Side-chain edits in a minibinder against an HPr family phosphocarrier protein

The target is an HPr family phosphocarrier protein from Lachnospiraceae, with the sequence: MERFYHKIQSGVGLHARPASMLVQQTQKYDSRISIEYGSKFVNAKSIMSVFSLAAGQGAEICIVIEGNDEKKAAEELKEFCHKNI

The starting binder has the sequence: ESIKDKLKKIMKNPSLSDKEKIRQLIKLMKEHKDDDDAVMVIFVAIREVISSSGGSVSEAVKEEADQESLKILANLDLSENVDPYKEIFKEIIQ

Structure prediction before any mutation:
């Protein structure tokens, strides 16, 4: 299991295009990928679930990755989040 | 016929099941994929049907709606969250 935290920099938060880009990125990996925010824990591969987080700018989310490619996914998702959200 | 009229007809049609509403809403979203505001209002409508379904919508239908919505939403360049479109949706279906 891999996990890392990311603070959302995007002015629109985890909505619209940043959320869609994150969901598309997570779908590249075989691992199960989830986002934890507050009391919510949602499937990061579902755009409807990610939108339900309502995570705004400055929110700190936790990405949780479990699977055969979890180390690769964690590495690439860390960079993706830093550059895009 | 306006997007508002089409959306209201789908949402208020007593002959449509929740699955049929979702399928028609996906079709409507694809037809208006270049209209950011229309796409967002229709996306809110799809989420509303799923949330109000009481479990009548299968996981397969939910996955279809999720993937089709993702394809369209990924191409939008929106600067706003979904909350304003929730209010617009409510006004349309009154």
């Amino acid at each position: 299991m891999e996990r890392f935290y990311h603070k959302i920099q995007s002015g629109v938060g985890l909505h619209a295009r940043p959320a869609s880009m994150l969901v598309q990125q997570t779908q590249k990996y075989d691992s199960r990928i989830s986002i934890e925010y507050g009391s919510k824990f949602v499937n990061a591969k579902s755009i409807m679930s990610v939108f339900s987080l309502a995570a705004g700018q400055g929110a700190e989310i936790c990405i949780v990755i479990e699977g055969n490619d979890e180390k690769k996914a964690a590495e690439e998702l860390k960079e993706f989040c830093h550059k895009n959200i | 016929e306006s997007i508002k009229d089409k959306l209201k007809k789908i949402m208020k049609n007593p002959s449509l099941s929740d699955k049929e509403k979702i399928r028609q809403l996906i079709k409507l979203m694809k037809e208006h994929k270049d209209d950011d505001d229309a796409v967002m209002v229709i996306f809110v409508a799809i989420r509303e049907v799923i949330s109000s379904s009481g479990g009548s919508v299968s996981e397969a239908v939910k996955e279809e709606a999720d993937q089709e919505s993702l394809k369209i939403l990924a191409n939008l360049d929106l600067s706003e969250n979904v909350d304003p479109y929730k209010e617009i949706f409510k006004e349309i279906i009154q």

All structures and outcomes here are computed rather than measured, with each effect drawn from a comparison of predicted interfaces.

The first mutant, bearing asparagine in place of the binder's Leu70, is predicted to stick to the target far worse than the starting design, its parent. Leu70 lies on the binder's fourth helix and rests against Ser20, Val23, Gln24 and Ile47 of the target. With asparagine there, the model finds no reliable placement for the binder. The two side chains are similar in size, so the likely trouble is a polar amide facing valine and isoleucine, which cannot replace the hydrogen bonds it would make with water. Leucine stays.

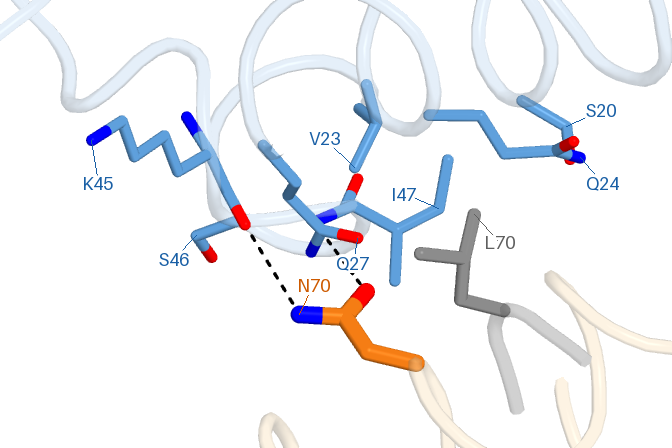
Asparagine in place of binder Leu70, with the old side chain gray, the new one orange and target residues including Ser20, Val23, Gln24 and Ile47 blue. Only one of the repeated predictions is pictured each time, with dashes for its possible hydrogen bonds; the discussion ignores those that don't recur across predictions.

Serine in place of Leu70 in the binder greatly weakens predicted binding. The leucine's contacts again give way to an uncertain complex. Serine is both polar and short, and would be expected to leave the target's Val23 and Ile47 poorly covered. Together, the two mutants suggest that this site needs a sizeable nonpolar side chain, and the parent keeps its leucine.

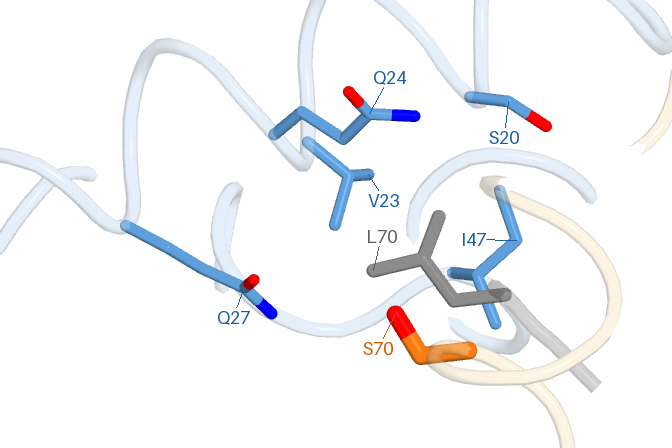
Serine in place of binder Leu70, shown with target Ser20, Val23, Gln24, Gln27 and Ile47.

In this model, leucine in place of Phe43 appears to leave the binder much worse at binding the target. From the third helix, the parent's phenylalanine lies against the target's Met48 and Phe51, whereas the mutant cannot be positioned with confidence. Since leucine is also hydrophobic, that property alone seems insufficient. A broad, flat ring probably fits the methionine and the neighbouring aromatic ring in a way that a smaller, branched side chain cannot. The edit is dropped.

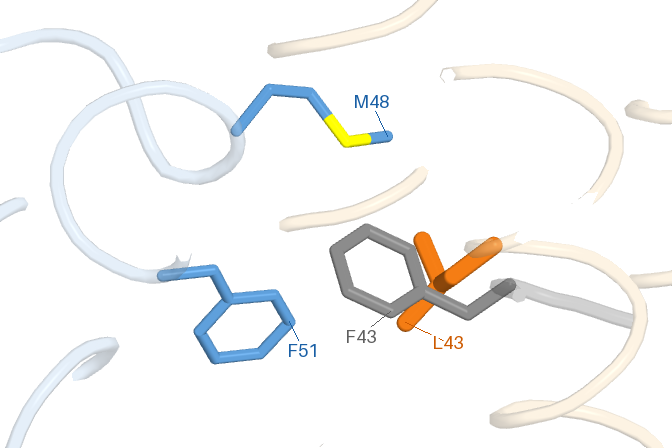
Leucine in place of binder Phe43, beside target Met48 and Phe51.

As I read the prediction, valine in place of the binder's Leu73 is close to a non-event for binding. This fourth-helix leucine only grazes the target's Ser20 and Ile47, and valine is just as lightly engaged with Ala16 and Ser20. Target Ile47 meanwhile gains a contact with binder Phe43 and loses its packing against binder Asp66. A residue so loosely involved can apparently be shortened at little cost, but with no clear gain the parent is unchanged.

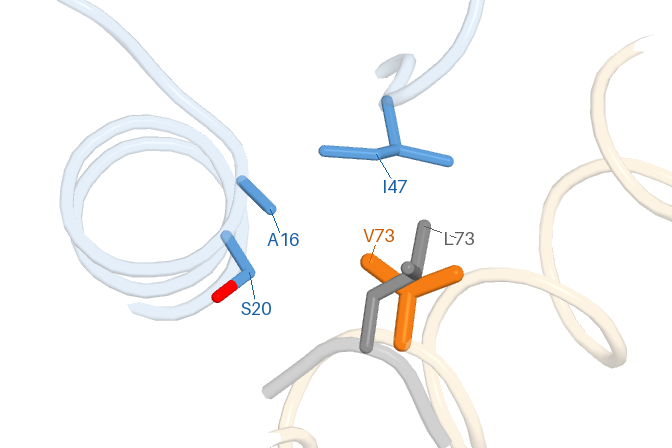
Valine in place of binder Leu73, near target Ala16, Ser20 and Ile47.

From what the model says, asparagine in place of the binder's Ser69 likely diminishes binding severely. The serine, also on the fourth helix, makes only glancing contact with target Met48, yet the mutant has no dependable bound arrangement. That faint contact does not explain so large a loss, although there may simply be no room for a bigger side chain. Serine is retained.

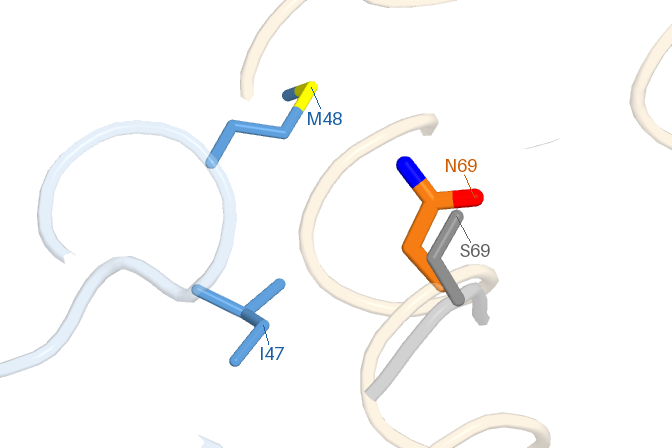
Asparagine in place of binder Ser69, with target Ile47 and Met48.

Per the model, tryptophan in place of the binder's Ile46, together with leucine in place of its Asp66, probably lowers affinity a great deal. In the parent, Ile46 on the third helix touches target Met48. Asp66 on the fourth hydrogen-bonds to target Ser46 and to the backbone of Ile47 and Met48. The mutant yields no trustworthy complex. A leucine side chain cannot form those bonds, and tryptophan may crowd the methionine, but the effects cannot be separated here. Neither edit is kept.

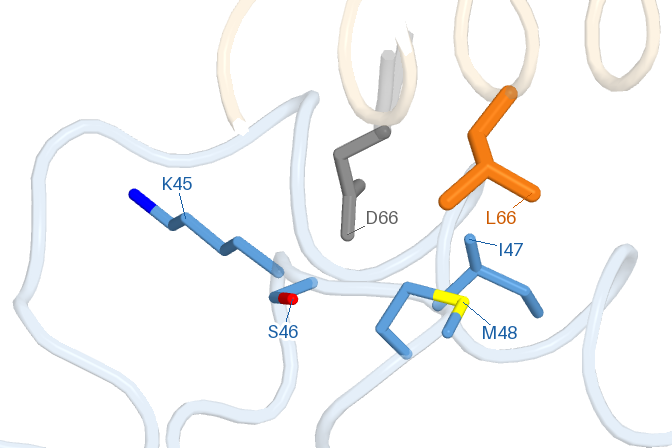
Leucine in place of binder Asp66, with target Lys45, Ser46, Ile47 and Met48.

The binder bearing glutamine in place of Ala74 and phenylalanine in place of Leu78 is predicted to hold the target less well than the parent. Ala74, on the fourth helix, skims target Arg17, Ser20 and Gln24, while the glutamine lies against Gln24 and hydrogen-bonds to it. In the following loop, phenylalanine turns the leucine's slight contact with target Ala16 into a closer one. Packing on target Ile47 again shifts from binder Asp66 to Phe43. These contacts do not account for the loss, which cannot be assigned to either edit, and both are discarded.

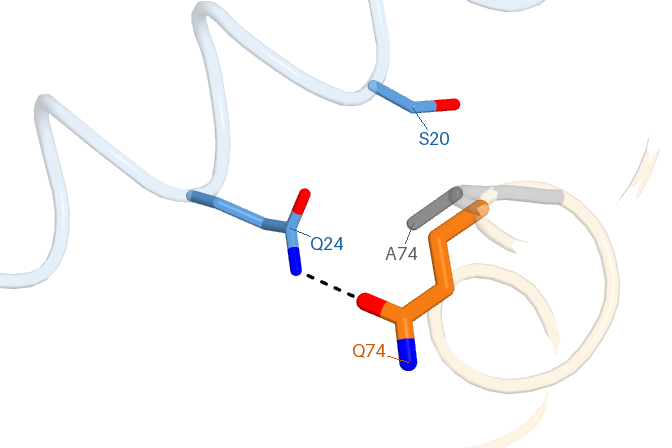
Glutamine in place of binder Ala74, next to target Ser20 and Gln24.

Tyrosine in place of Leu76 in the binder weakens computed binding. The loop leucine brushes target Arg17, and the mutant forms a hydrogen bond to that arginine through its own backbone. Binder Met40 also picks up target Ala16, and binder Phe43 picks up target Ile47. Once more, added contacts accompany a poorer outcome without explaining it. One possibility is that the loop accommodates the large ring awkwardly. The parent stands.

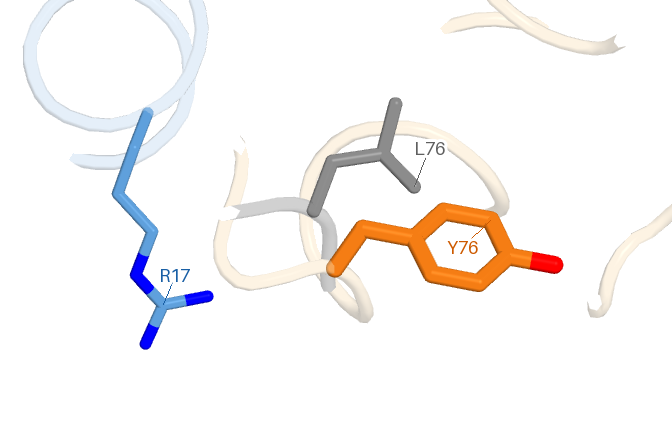
Tyrosine in place of binder Leu76, shown with target Arg17.

In this model, glutamine in place of Asp66 appears to leave the binder far less able to bind. The aspartate's hydrogen bonds to target Ser46 and the backbone of Ile47 and Met48 have no clear counterpart, because the mutant's position on the target is uncertain. These target residues lie at the start of a helix, where exposed backbone NH groups commonly welcome a negative charge. Glutamine is neutral and longer, and either difference could spoil the fit. Aspartate remains.

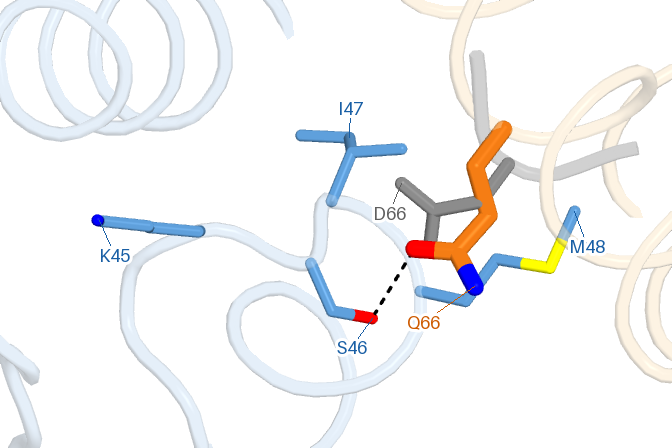
Glutamine in place of binder Asp66, beside target Lys45, Ser46, Ile47 and Met48.

The way I see it, glutamate in place of the binder's Asp66 is a loss for predicted binding, though a milder one than glutamine. Glutamate preserves the hydrogen bonds to target Ser46 and the Ile47 backbone, but loses the one to the Met48 backbone and leans on Met48 instead of Ile47. Binder Met40 also gains contact with target Phe51. The comparison suggests that the charge sustains part of the interaction, while the shorter reach of aspartate is needed to complete it. Asp66 is left as it is.

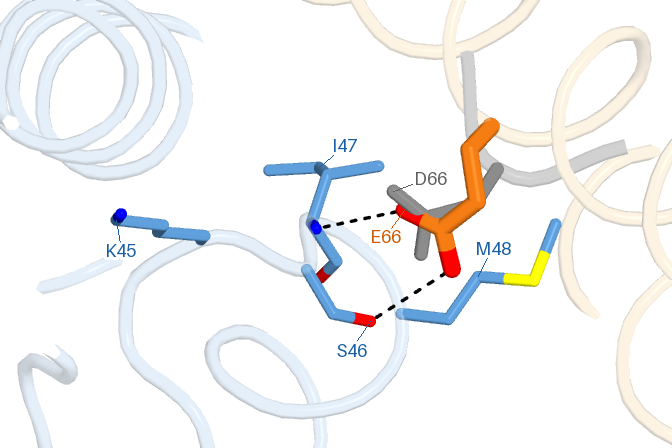
Glutamate in place of binder Asp66, near target Lys45, Ser46, Ile47 and Met48.

Going by the model, tyrosine in place of the binder's Phe43 likely diminishes binding sharply. Where phenylalanine sits against target Met48 and Phe51, tyrosine gives no convincing bound structure. The only addition is a hydroxyl, which may either clash or become buried without a hydrogen-bonding partner. Taken with the leucine mutant, this points to a site that is selective for both shape and nonpolar character, and phenylalanine is kept.

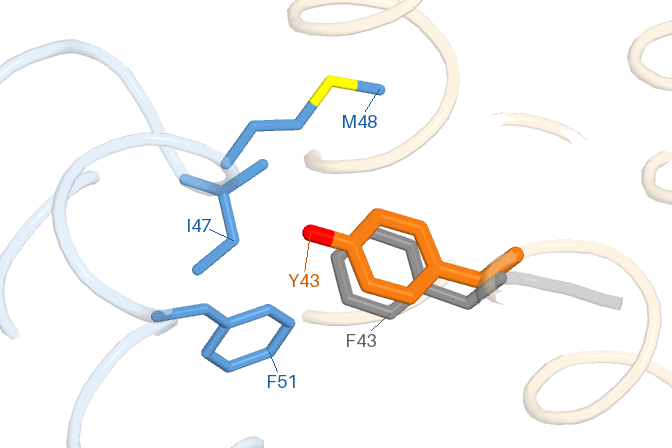
Tyrosine in place of binder Phe43, with target Ile47, Met48 and Phe51.

Per the model, aspartate in place of the binder's Leu78 probably boosts affinity for the target. The loop leucine scarcely reaches target Ala16, whereas aspartate hydrogen-bonds to the backbone of target Arg17. Binder Met40 also comes against target Phe51. Arg17 lies near the start of another target helix, so the new carboxylate plausibly does here what Asp66 does across the interface, satisfying an exposed backbone NH group. This mutant becomes the parent.

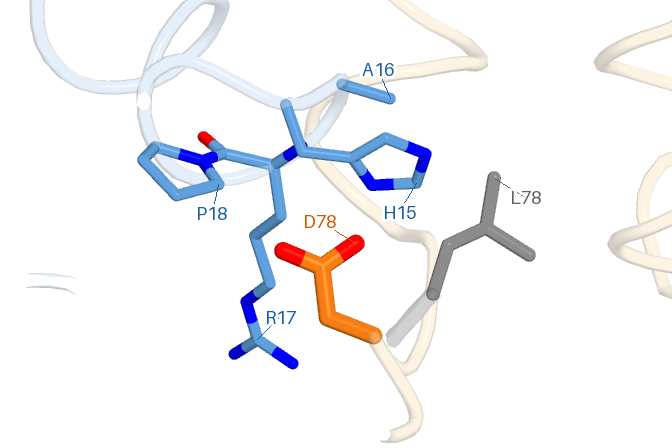
Aspartate in place of binder Leu78, beside target His15, Ala16, Arg17 and Pro18.

The binder bearing tyrosine in place of Lys62 and isoleucine in place of Leu73 is expected to stick to the target better than its parent. Both edits fall on the fourth helix. The lysine has no consistent partner, but tyrosine hydrogen-bonds to target Ser46 and Ser49 and lies against Met48, a mixed surface well suited to a ring tipped with a hydroxyl. Isoleucine exchanges the leucine's faint contacts with target Ala16, Arg17, Ser20 and Ile47 for firmer packing on Ala16. Either edit or both may be responsible, and they are carried forward together.

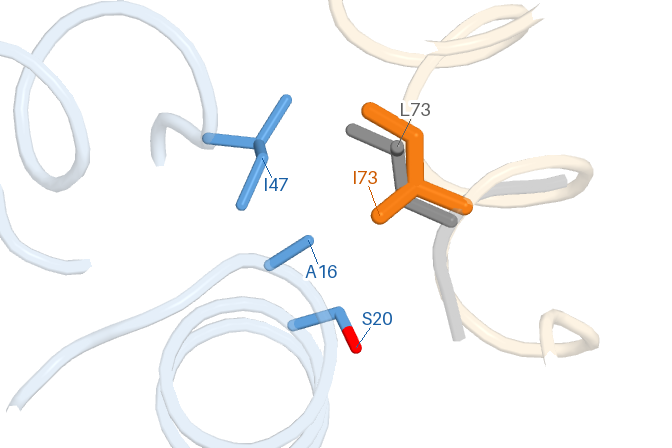
Isoleucine in place of binder Leu73, with target Ala16, Ser20 and Ile47.

Alanine in place of Met40 in the binder weakens modelled binding. In the current parent, this third-helix methionine touches both Ala16 and Phe51 of the target, while alanine makes no lasting contact. The long, flexible side chain seems to fill a nonpolar space that a methyl group cannot span. Methionine is retained.

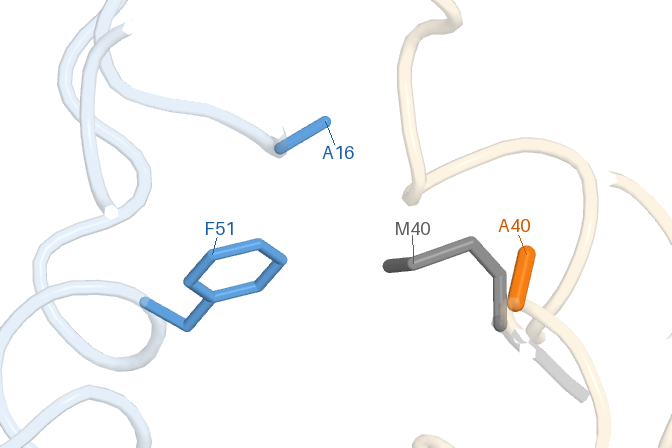
Alanine in place of binder Met40, shown with target Ala16 and Phe51.

In this model, valine in place of Leu76 appears to leave the binder better at binding the target. The leucine's marginal contact with target Arg17 is replaced by valine nestling against target Ala16. Nearby, binder Asp78 gains hydrogen bonds to target His15 and the Ala16 backbone while giving up its packing against Arg17, and binder Arg47 gains contact with target Phe51. A compact side chain may let the loop settle so that Asp78 is better placed. That reading also fits the loss with bulky tyrosine here, although that mutant has an earlier parent. Valine is carried forward.

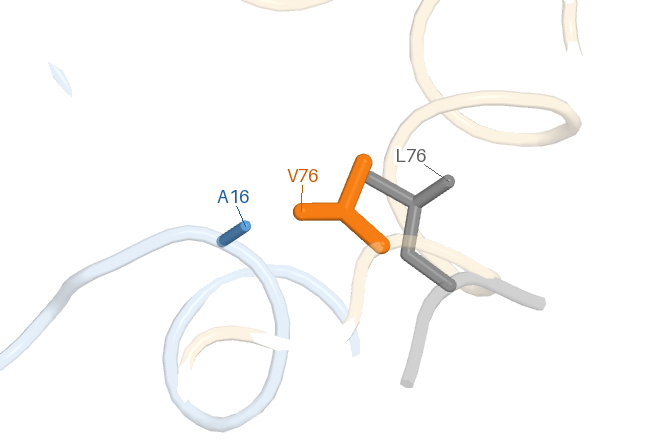
Valine in place of binder Leu76, next to target Ala16.

On my reading, threonine in place of the binder's Tyr62, with phenylalanine in place of its Tyr85, is a large loss for predicted binding. Threonine keeps neither the hydrogen bonds to target Ser46 and Ser49 nor the contact with Met48. On the fifth helix, phenylalanine loses the light touch that Tyr85 has on target His15, and binder Asp83 no longer hydrogen-bonds to that histidine. Removing the Tyr62 contacts is a plausible cause, but the disturbance around His15 may matter too. Both edits are set aside.

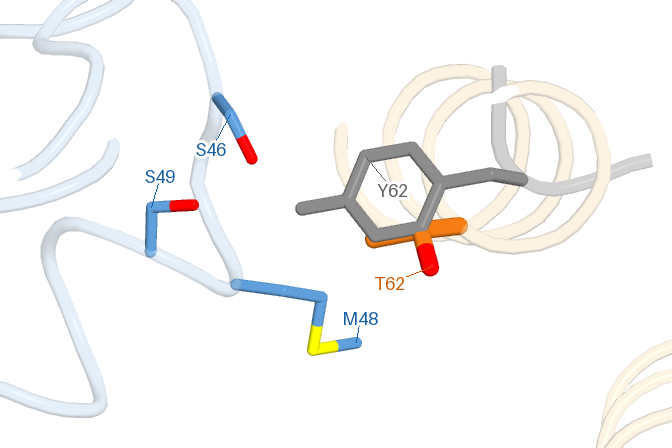
Threonine in place of binder Tyr62, with target Ser46, Met48 and Ser49.

The best design overall carries tyrosine in place of Lys62, isoleucine in place of Leu73, valine in place of Leu76 and aspartate in place of Leu78. It is predicted to bind far better than the starting design, with a confidently modelled interface, and its sequence is: ESIKDKLKKIMKNPSLSDKEKIRQLIKLMKEHKDDDDAVMVIFVAIREVISSSGGSVSEAVYEEADQESLKIIANVDDSENVDPYKEIFKEIIQ

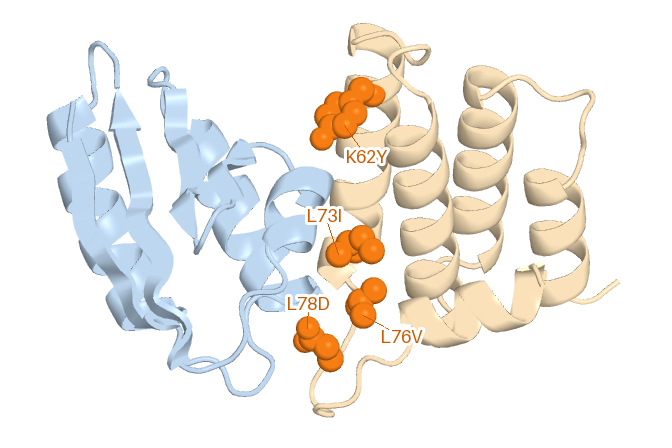
The whole final complex, with the target pale blue, the binder pale orange and the side chains that differ from the start as orange spheres.

Against this target, the predictions favor a closely fitted nonpolar centre. Binder Phe43 covers target Ile47, Met48 and Phe51, flanked by binder Arg47 and Ile50. Binder Leu70 meets the patch around target Val23 and Ile47, and the long side chain of binder Met40 reaches target Ala16 and Phe51. On either side, they favor aspartates at binder positions 66 and 78, each bonded to backbone at the start of a target helix. The best design also has a tyrosine at 62 for target Ser46 and Ser49, branched nonpolar residues at 73 and 76 for target Ala16, and Asp83 joining Asp78 at target His15.

The predictions argue against small polar residues at binder position 70, leucine or tyrosine at 43, a longer or neutral residue at 66, alanine at 40, asparagine at 69 and a bulky ring at 76. Added contacts alone do not ensure a predicted gain, and at positions 43 and 66 even a close chemical relative is a poor substitute.